A histidine just beyond the last helix of a cytochrome c5 family protein marks this site, which also offers a methionine, a valine and several charged side chains. That protein is our target, and the binder is a 113-residue nanobody.

Target sequence: MTKTQSRPSISPQSITAFSPFWCGVTLAALSALTACQQPAEPGPQDEARAEQLRPQSAALAEKYERSCMVCHSRIAANAPLTGFAPAWKARLEKGMETLVRNAQQGLGSMPPGGQCADCTTEELRALVVFMAHDH

Starting nanobody: EVQLVESGGGVVQPGGSLRLSCVASRIDFSRSILAWYRQTPGNQRDWLATITSRGTASYADSVKGRFTVSRDNAKNTVYLQMNSLRPEDTALYYCRDMINEYWGQGTLVTVSS

The predicted pose of the binder on its target:
Amino acid sequence: MTKTQSRPSISPQSITAFSPFWCGVTLAALSALTACQQPAEPGPQDEARAEQLRPQSAALAEKYERSCMVCHSRIAANAPLTGFAPAWKARLEKGMETLVRNAQQGLGSMPPGGQCADCTTEELRALVVFMAHDH
Amino acid sequence: EVQLVESGGGVVQPGGSLRLSCVASRIDFSRSILAWYRQTPGNQRDWLATITSRGTASYADSVKGRFTVSRDNAKNTVYLQMNSLRPEDTALYYCRDMINEYWGQGTLVTVSS
């Protein structure tokens, strides 16, 4: 008479071994799904594109190149990359005038005027739109 | 090329209301950022309001609380609701595609004093 019914699926070794394995596999599958939903992060191709993009106006492009571009074309600067729409999406939801005001006054490591001392408010607005657009 | 057509301008008494419309064509309206400006003779165009593709609005201090920008993506149209109009609101009103840097032809608003 054996309660240890030698072939029940409840043998301590069988049950114990499979239970952790199933949890690991399930977690791995959930991790893959979670990875598909993670926010997009910029890569080398996004940085190369940011370095190529310019405003259509030659005058605005000159100001951009000597100011905003210094930080907004490099991942290492920790500023949202020009033309990388995922980085700008949440910022745009705060409103365009808020972004322009932040550029004028400075925000965190972004200096006042974005280092463009001779940019008008309208030029700053145009530059913010230019950088935020998914070219 | 982008086309922006403003309408709804006219003559209104002080304290009155007008609603301007701007119909856009040949743009990706679902990703557009659109703005309203106005211009008086001898002056630069003044920014009034911007609306993002998701409908987030921003306003110049001079019109905040009186003007409301909105959009209807099904009609490729952006609106400017203007309330409590004053004689100083008299101007040529322009719609602008901020992405492609295009201007409409303008619609005249006259607030008689």
């Amino acid at each position: 008479m054996t309660k240890t019914q030698s072939r029940p699926s409840i043998s301590p070794q069988s049950i114990t071994a499979f239970s952790p394995f199933w949890c690991g596999v399930t977690l791995a599958a959930l991790s893959a799904l979670t990875a598909c939903q993670q926010p997009a992060e910029p890569g080398p191709q996004d940085e190369a594109r940011a370095e190529q993009l310019r405003p259509q106006s030659a005058a605005l492009a000159e100001k951009y190149e000597r100011s905003c571009m210094v930080c907004h074309s490099r991942i290492a600067a920790n500023a949202p990359l020009t033309g990388f729409a995922p980085a700008w999406k949440a910022r745009l939801e705060k409103g365009m005038e808020t972004l322009v005001r932040n550029a004028q006054q400075g925000l965190g490591s972004m200096p006042p005027g974005g280092q463009c001392a001779d940019c008008t408010t309208e030029e700053l607005r145009a530059l913010v739109v230019f950088m935020a657009h998914d070219h | 090329e982008v086309q922006l057509v403003e309408s709804g301008g006219g003559v209104v008494q002080p304290g009155g209301s007008l609603r301007l419309s701007c119909v856009a064509s040949r743009i990706d309206f679902s990703r557009s950022i659109l703005a309203w400006y106005r211009q008086t003779p001898g002056n630069q165009r003044d920014w009034l309001a911007t609306i993002t593709s998701r409908g987030t609005a921003s306003y110049a201090d001079s019109v905040k609380g009186r003007f409301t920008v909105s959009r209807d993506n099904a009609k490729n149209t952006v609106y400017l609701q203007m309330n409590s109009l004053r004689p100083e609101d008299t101007a040529l009103y322009y719609c602008r595609d901020m992405i492609n840097e295009y201007w409409g032809q303008g619609t005249l608003v006259t607030v008689s004093s």

Every structure and outcome here is computed, a presumably sensible guess rather than a measurement. Numbering runs sequentially along each chain, not by an antibody scheme. Each candidate makes its edits to the template, the best nanobody so far.

Take S58R, R96N and N100R. In CDR2, Ser58 hydrogen-bonds to the backbone of target Met96 and Glu97; in CDR3, Arg96 forms a salt bridge with target Glu122, and Asn100 grazes target Gln56. Would these edits impair recognition? Yes, the prediction says so. No reliable pose emerges, leaving the lost salt bridge and crowding at 58 as suspects only.

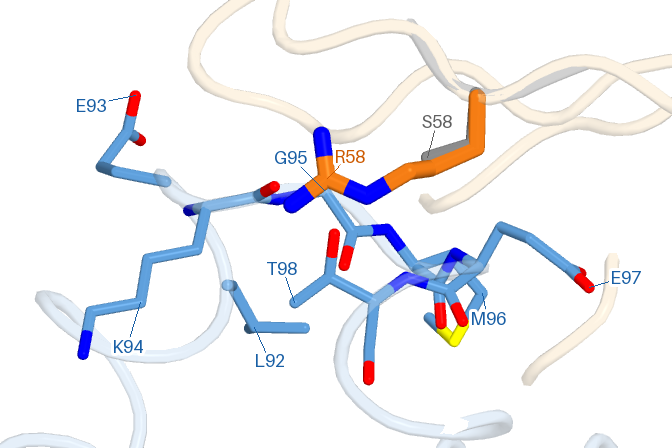
S58R overlaid on the template's pose near target Met96 and Glu97, with the old side chain gray, the new orange and target residues blue. Each close-up shows one of several predicted models, with close polar atoms joined by dashes; a bond that most other predictions lack is treated as absent in the text.

Now consider R31S, T56S and M98L. Arg31 in CDR1 pairs with target Asp134, Thr56 in CDR2 rests on target Glu93, and Met98 in CDR3 lies against target Arg125 and Val129. Is binding increased, decreased or unchanged? Predicted binding is decreased. The nanobody cannot be placed with confidence, so contacts offer no explanation.

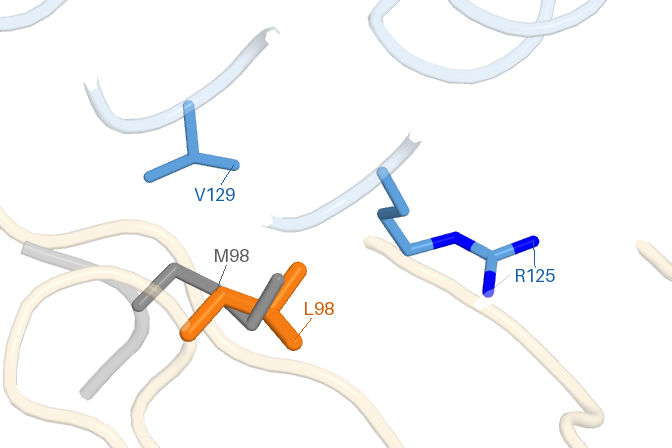
M98L beside target Arg125 and Val129.

Arg54 in CDR2 forms a salt bridge with target Glu93 but also presses against positively charged target Lys89. What happens to binding with R54G? It likely goes up sharply, and this becomes the template. Glycine makes no lasting contact. Relief from an awkward approach to Lys89, or a freer loop, may outweigh the salt bridge.

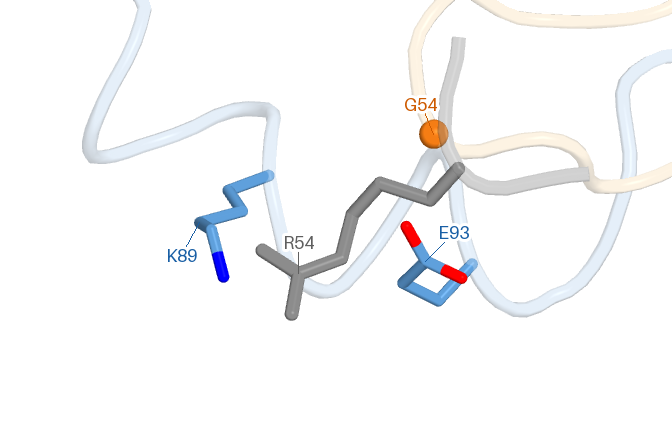
R54G near target Lys89 and Glu93.

S58L and E101D alter the serine bonded to target Met96 and Glu97, and a CDR3 glutamate skimming target Gln56, Ser57 and Leu60. Is it true that recognition would suffer? True, and severely, by prediction. No dependable pose results; leucine may be too bulky and cannot replace serine's hydrogen bonds, though either edit could be responsible.

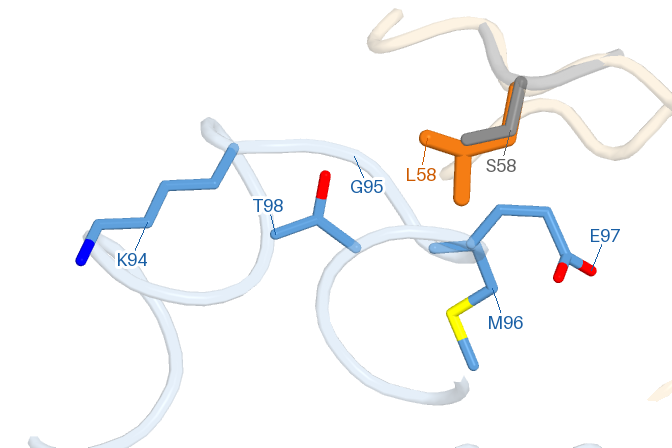
S58L overlaid on the template's pose near target Gly95, Met96 and Glu97.

T56Y puts an aromatic ring where threonine leans on target Glu93. Should we class binding as stronger, weaker or the same? Weaker, as modelled. Tyrosine leans on that same glutamate, so the contacts leave the loss unexplained.

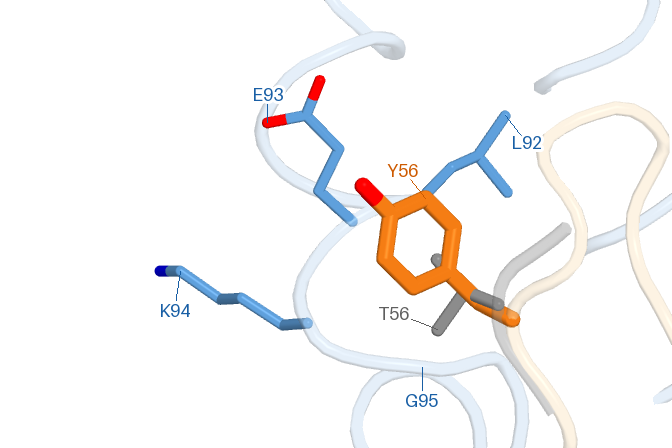
T56Y beside target Leu92 and Glu93.

T56D changes that threonine on target Glu93, while I99M replaces a CDR3 isoleucine resting on our histidine, target His133. Where does binding go? Likely far down. Asp56 only brushes target Leu92 and Glu93, while Met99 spreads over target Val129, Phe130 and His133. An acid near Glu93 may be unwelcome, or flexible methionine may fit less snugly despite its reach.

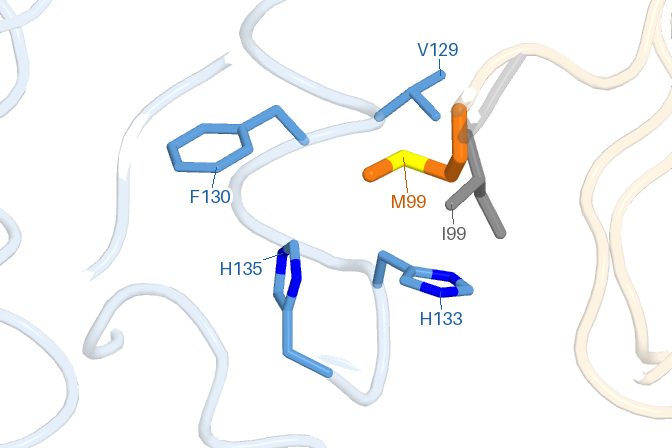
I99M among target Val129, Phe130 and His133.

R31V removes an arginine that hydrogen-bonds to the backbone of target Asp134. Would that harm recognition? It is predicted to. Valine finds no steady partner, perhaps because it is short and its side chain cannot donate a hydrogen bond.

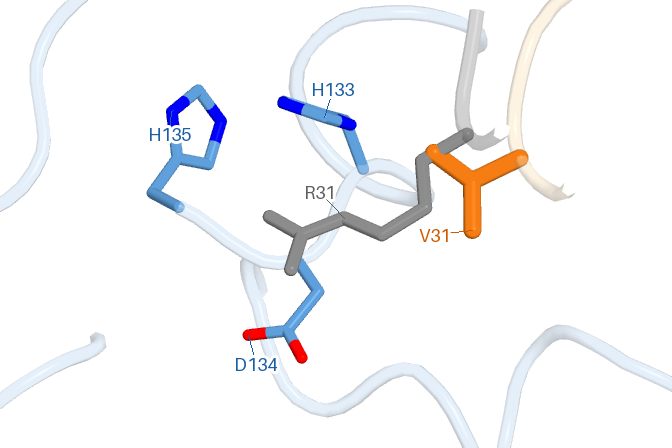
R31V near target His133, Asp134 and His135.

I33V trims a CDR1 residue touching target Val129, and S58D replaces the serine bonded to target Met96 and Glu97. Does binding increase, decrease or hold? Computed binding increases, and both edits carry forward. Val33 still meets Val129; Asp58 nestles against target Gly95, Met96 and Glu97, bonding to the Met96 backbone. Binder Glu101 gains a bond to the backbone of target Gln56, while binder Thr50 leaves target Met96. Aspartate often suits the exposed amides at a helix's start, which may help here, but neither edit is tested alone.

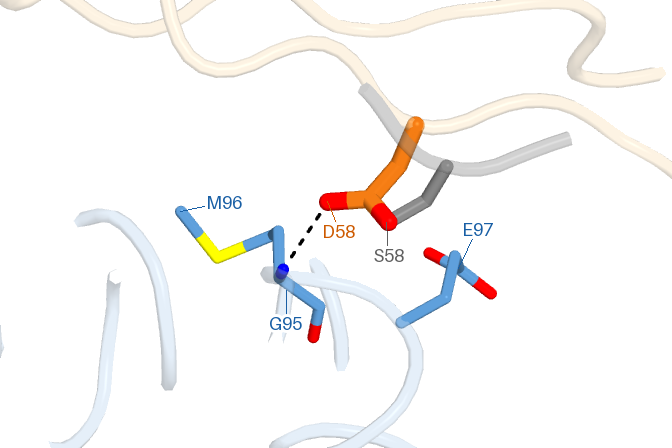
S58D against target Gly95, Met96 and Glu97.

Binder Thr56 now grazes target Leu92, Asp58 holds that helix start, and Arg96 pairs with target Glu122. What becomes of binding with T56S, D58A and R96S? It likely falls steeply. Neither serine keeps a stable contact, and alanine merely touches target Met96. Losing both a hydrogen bond and a salt bridge is a plausible cause.

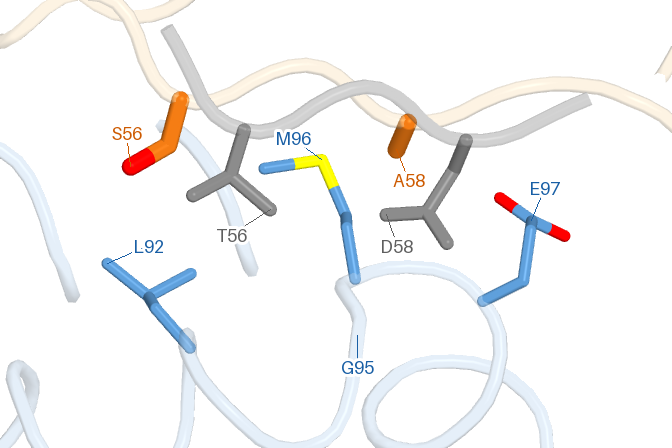
D58A and T56S near target Leu92, Gly95, Met96 and Glu97.

T50L replaces a CDR2 threonine that scarcely reaches target Arg125. Would recognition be impaired? No, it is expected to improve, and the template takes the edit. Leu50 settles on target Met96, as does the binder's framework Trp47, although Asp58 slips off target Glu97. A hydrophobic cover for the methionine probably explains the gain.

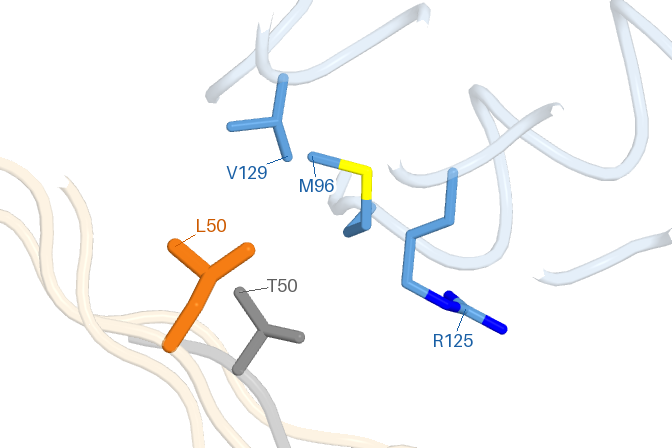
T50L among target Met96, Arg125 and Val129.

G54K adds a positive charge where glycine has no regular partner. Is binding raised, lowered or unchanged? About unchanged in the prediction, so the template stays. Lysine just skims target Asp134, suggesting that charge alone was not the earlier arginine's problem.

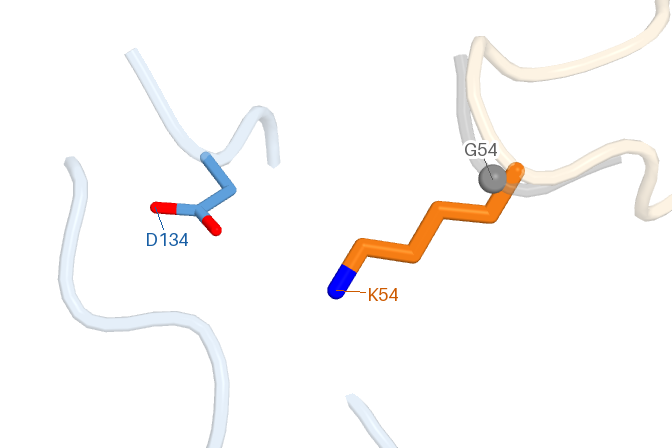
G54K near target Asp134.

Binder Leu50 covers target Met96, Asp58 bonds to that methionine's backbone, and Ile99 meets target His133. How does binding respond to L50T, D58S and I99V? It likely drops a long way. Ser58 keeps the bond and Val99 keeps His133, but Thr50 hardly reaches Met96 and binder Trp47 leaves it. Binder Glu101 also loses a bond to target Ser57. Uncovering the methionine may be part of the cost.

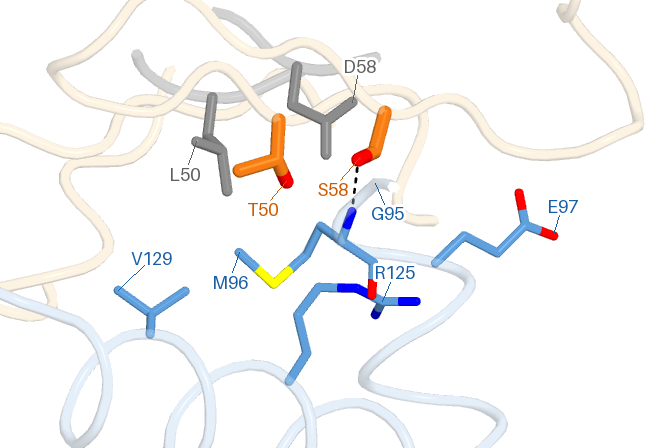
D58S and L50T around target Gly95, Met96 and Arg125.

I99N makes the side chain on target His133 polar. Would this weaken recognition? Yes, greatly, as computed. Asn99 turns to target Gln56, and binder Glu101 loses its bonds to the backbone of target Gln56 and Ser57, although binder Met98 gains target Ala126. Isoleucine seems both to cover the histidine and to position CDR3.

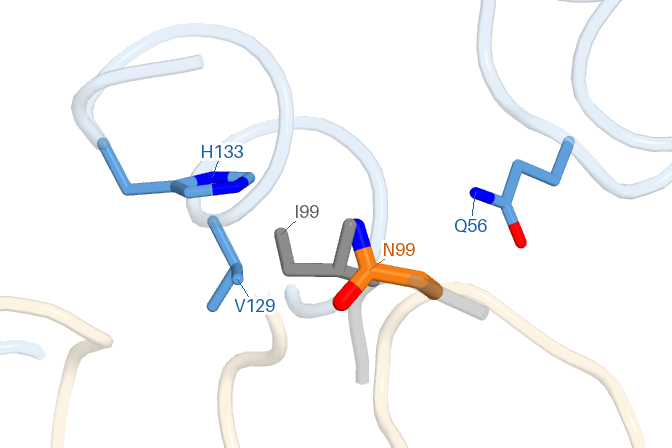
I99N among target Gln56, Val129 and His133.

Next come R31L, S53Q and G54K. Binder Arg31 bonds through its own backbone to target His133 and also to the backbone of target His135; in CDR2, Ser53 brushes His133 and Gly54 has no steady contact. Is binding increased, decreased or unchanged? Increased, by prediction, and all three edits are kept. Leu31 retains the His133 bond, Gln53 lies against and hydrogen-bonds to that histidine, and Lys54 stays free. Binder Glu101 now rests on target Gln56. Glutamine's reach is an appealing explanation, though it is not isolated.

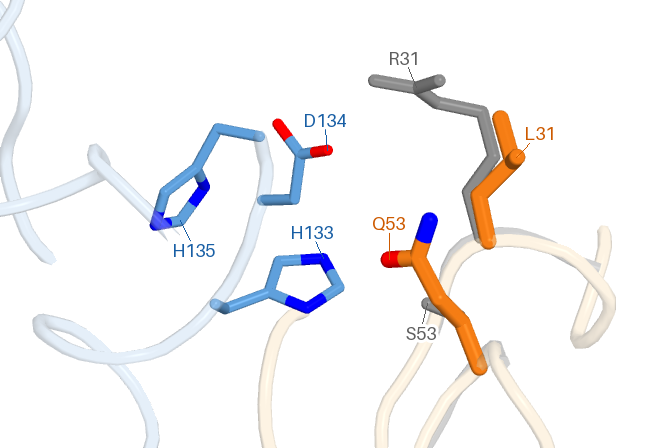
R31L and S53Q beside target His133, Asp134 and His135.

Q53Y swaps that glutamine on target His133 for a ring. What happens to binding? It likely plunges. Tyrosine loses the histidine and only grazes target Asp134, presumably being too bulky and rigid to bond where the amide did.

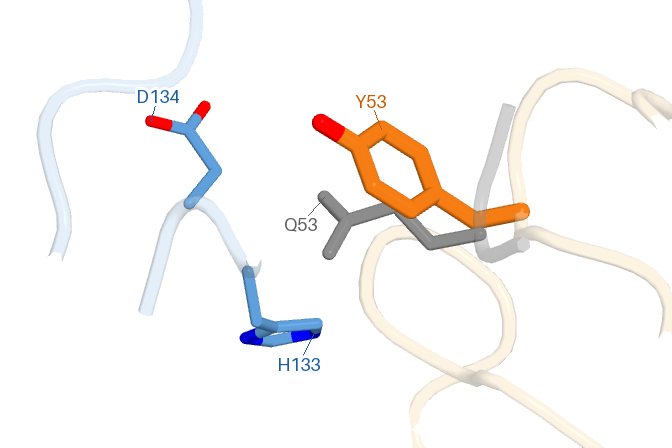
Q53Y near target His133 and Asp134.

Binder Tyr59 in CDR2 skims target Glu97, Arg96 now only brushes target Glu122 and Ala126, and Asn100 hydrogen-bonds to target Gln56. Would Y59F, R96Y and N100I impair recognition? Yes, the modelled loss is large. Phe59 still skims Glu97, Tyr96 finds no partner, and Ile100 gives up the bond. Binder Leu31 and Glu101 also loosen from target His133 and Gln56, respectively. The lost hydrogen bonds may be to blame.

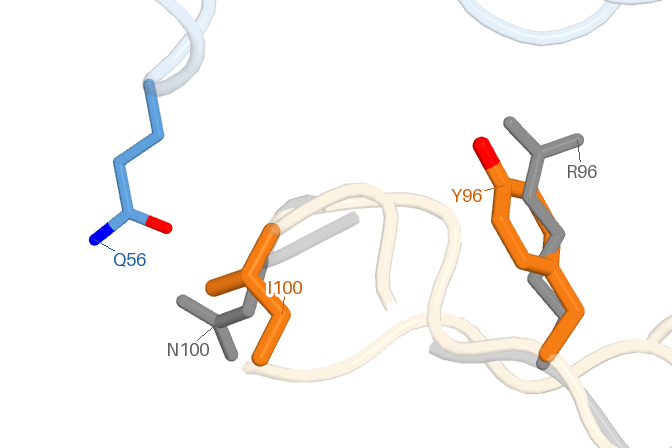
N100I and R96Y near target Gln56, with the template overlaid on the candidate's pose.

V33I enlarges the valine on target Val129 and His133, while D58S replaces the aspartate on target Gly95 and Met96. Is binding stronger, weaker or the same? Much weaker, in the prediction. Both positions keep their contacts, but others shift: binder Gln53 and Asp61 gain contacts with target Asp134 and Glu97, while binder Leu31, Trp47 and Glu101 lose ones with target His133, Glu97 and Gln56. The nanobody may be seated less well overall.

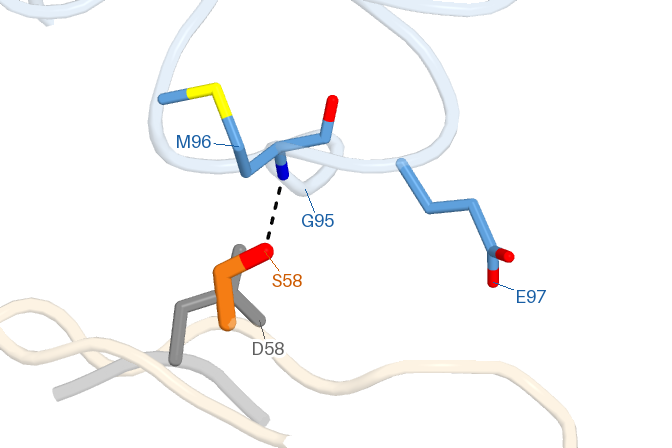
D58S against target Gly95, Met96 and Glu97.

Binder Ser32 in CDR1 lightly touches target His133, Ile99 rests on it, and Leu50 covers target Met96. What do S32R, L50G and I99L do to binding? It likely goes far down. There is no trustworthy pose to inspect, though stripping the side chain from position 50 could expose the methionine.

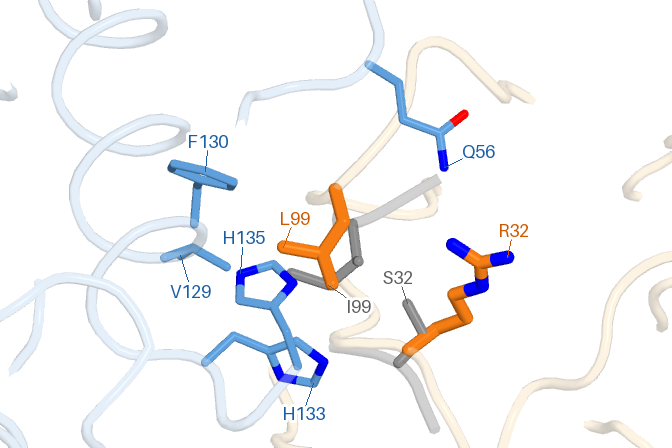
I99L and S32R overlaid on the template's pose near target Val129, Phe130 and His133.

The best design overall carries R31L, I33V, T50L, S53Q, R54K and S58D. Its interface is confidently modelled, and it is predicted to bind far better than the starting nanobody.

Final sequence: EVQLVESGGGVVQPGGSLRLSCVASRIDFSLSVLAWYRQTPGNQRDWLALITQKGTADYADSVKGRFTVSRDNAKNTVYLQMNSLRPEDTALYYCRDMINEYWGQGTLVTVSS

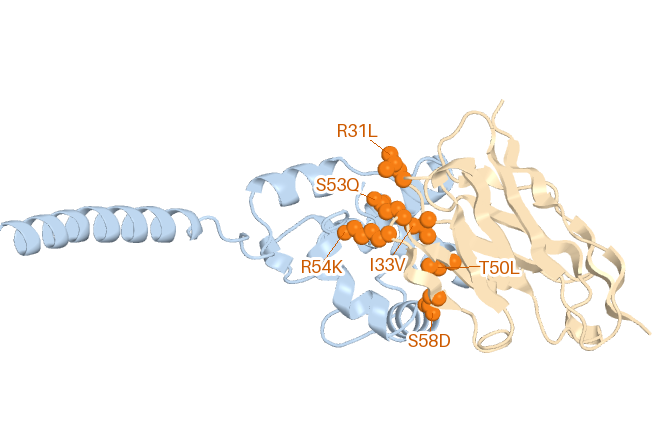
The final complex, with the target pale blue, the binder pale orange and side chains that differ from the start as orange spheres.

So what does this target want? Around its His133, the predictions favor a hydrogen-bonding glutamine at binder position 53, isoleucine at 99, a compact valine at 33 and a backbone bond from 31. Around its Met96, they favor hydrophobic cover from Leu50 and Trp47, with a short hydrogen-bond acceptor at 58, preferably aspartate in company with Val33. Unchanged binder residues complete the modelled interface: Tyr37 bonds to target Glu122, Met98 lies on target Arg125 and Val129, and polar Asn100 and Glu101 hold the target loop at Gln56 and Ser57.

The predictions disfavor arginine at binder position 54, where glycine and lysine both serve, along with tyrosine at 53 or 56, valine at 31 and asparagine at 99. Bulky residues at 58, shrinking Leu50 to glycine and replacing Arg96 also look risky, although that evidence comes only from combined edits.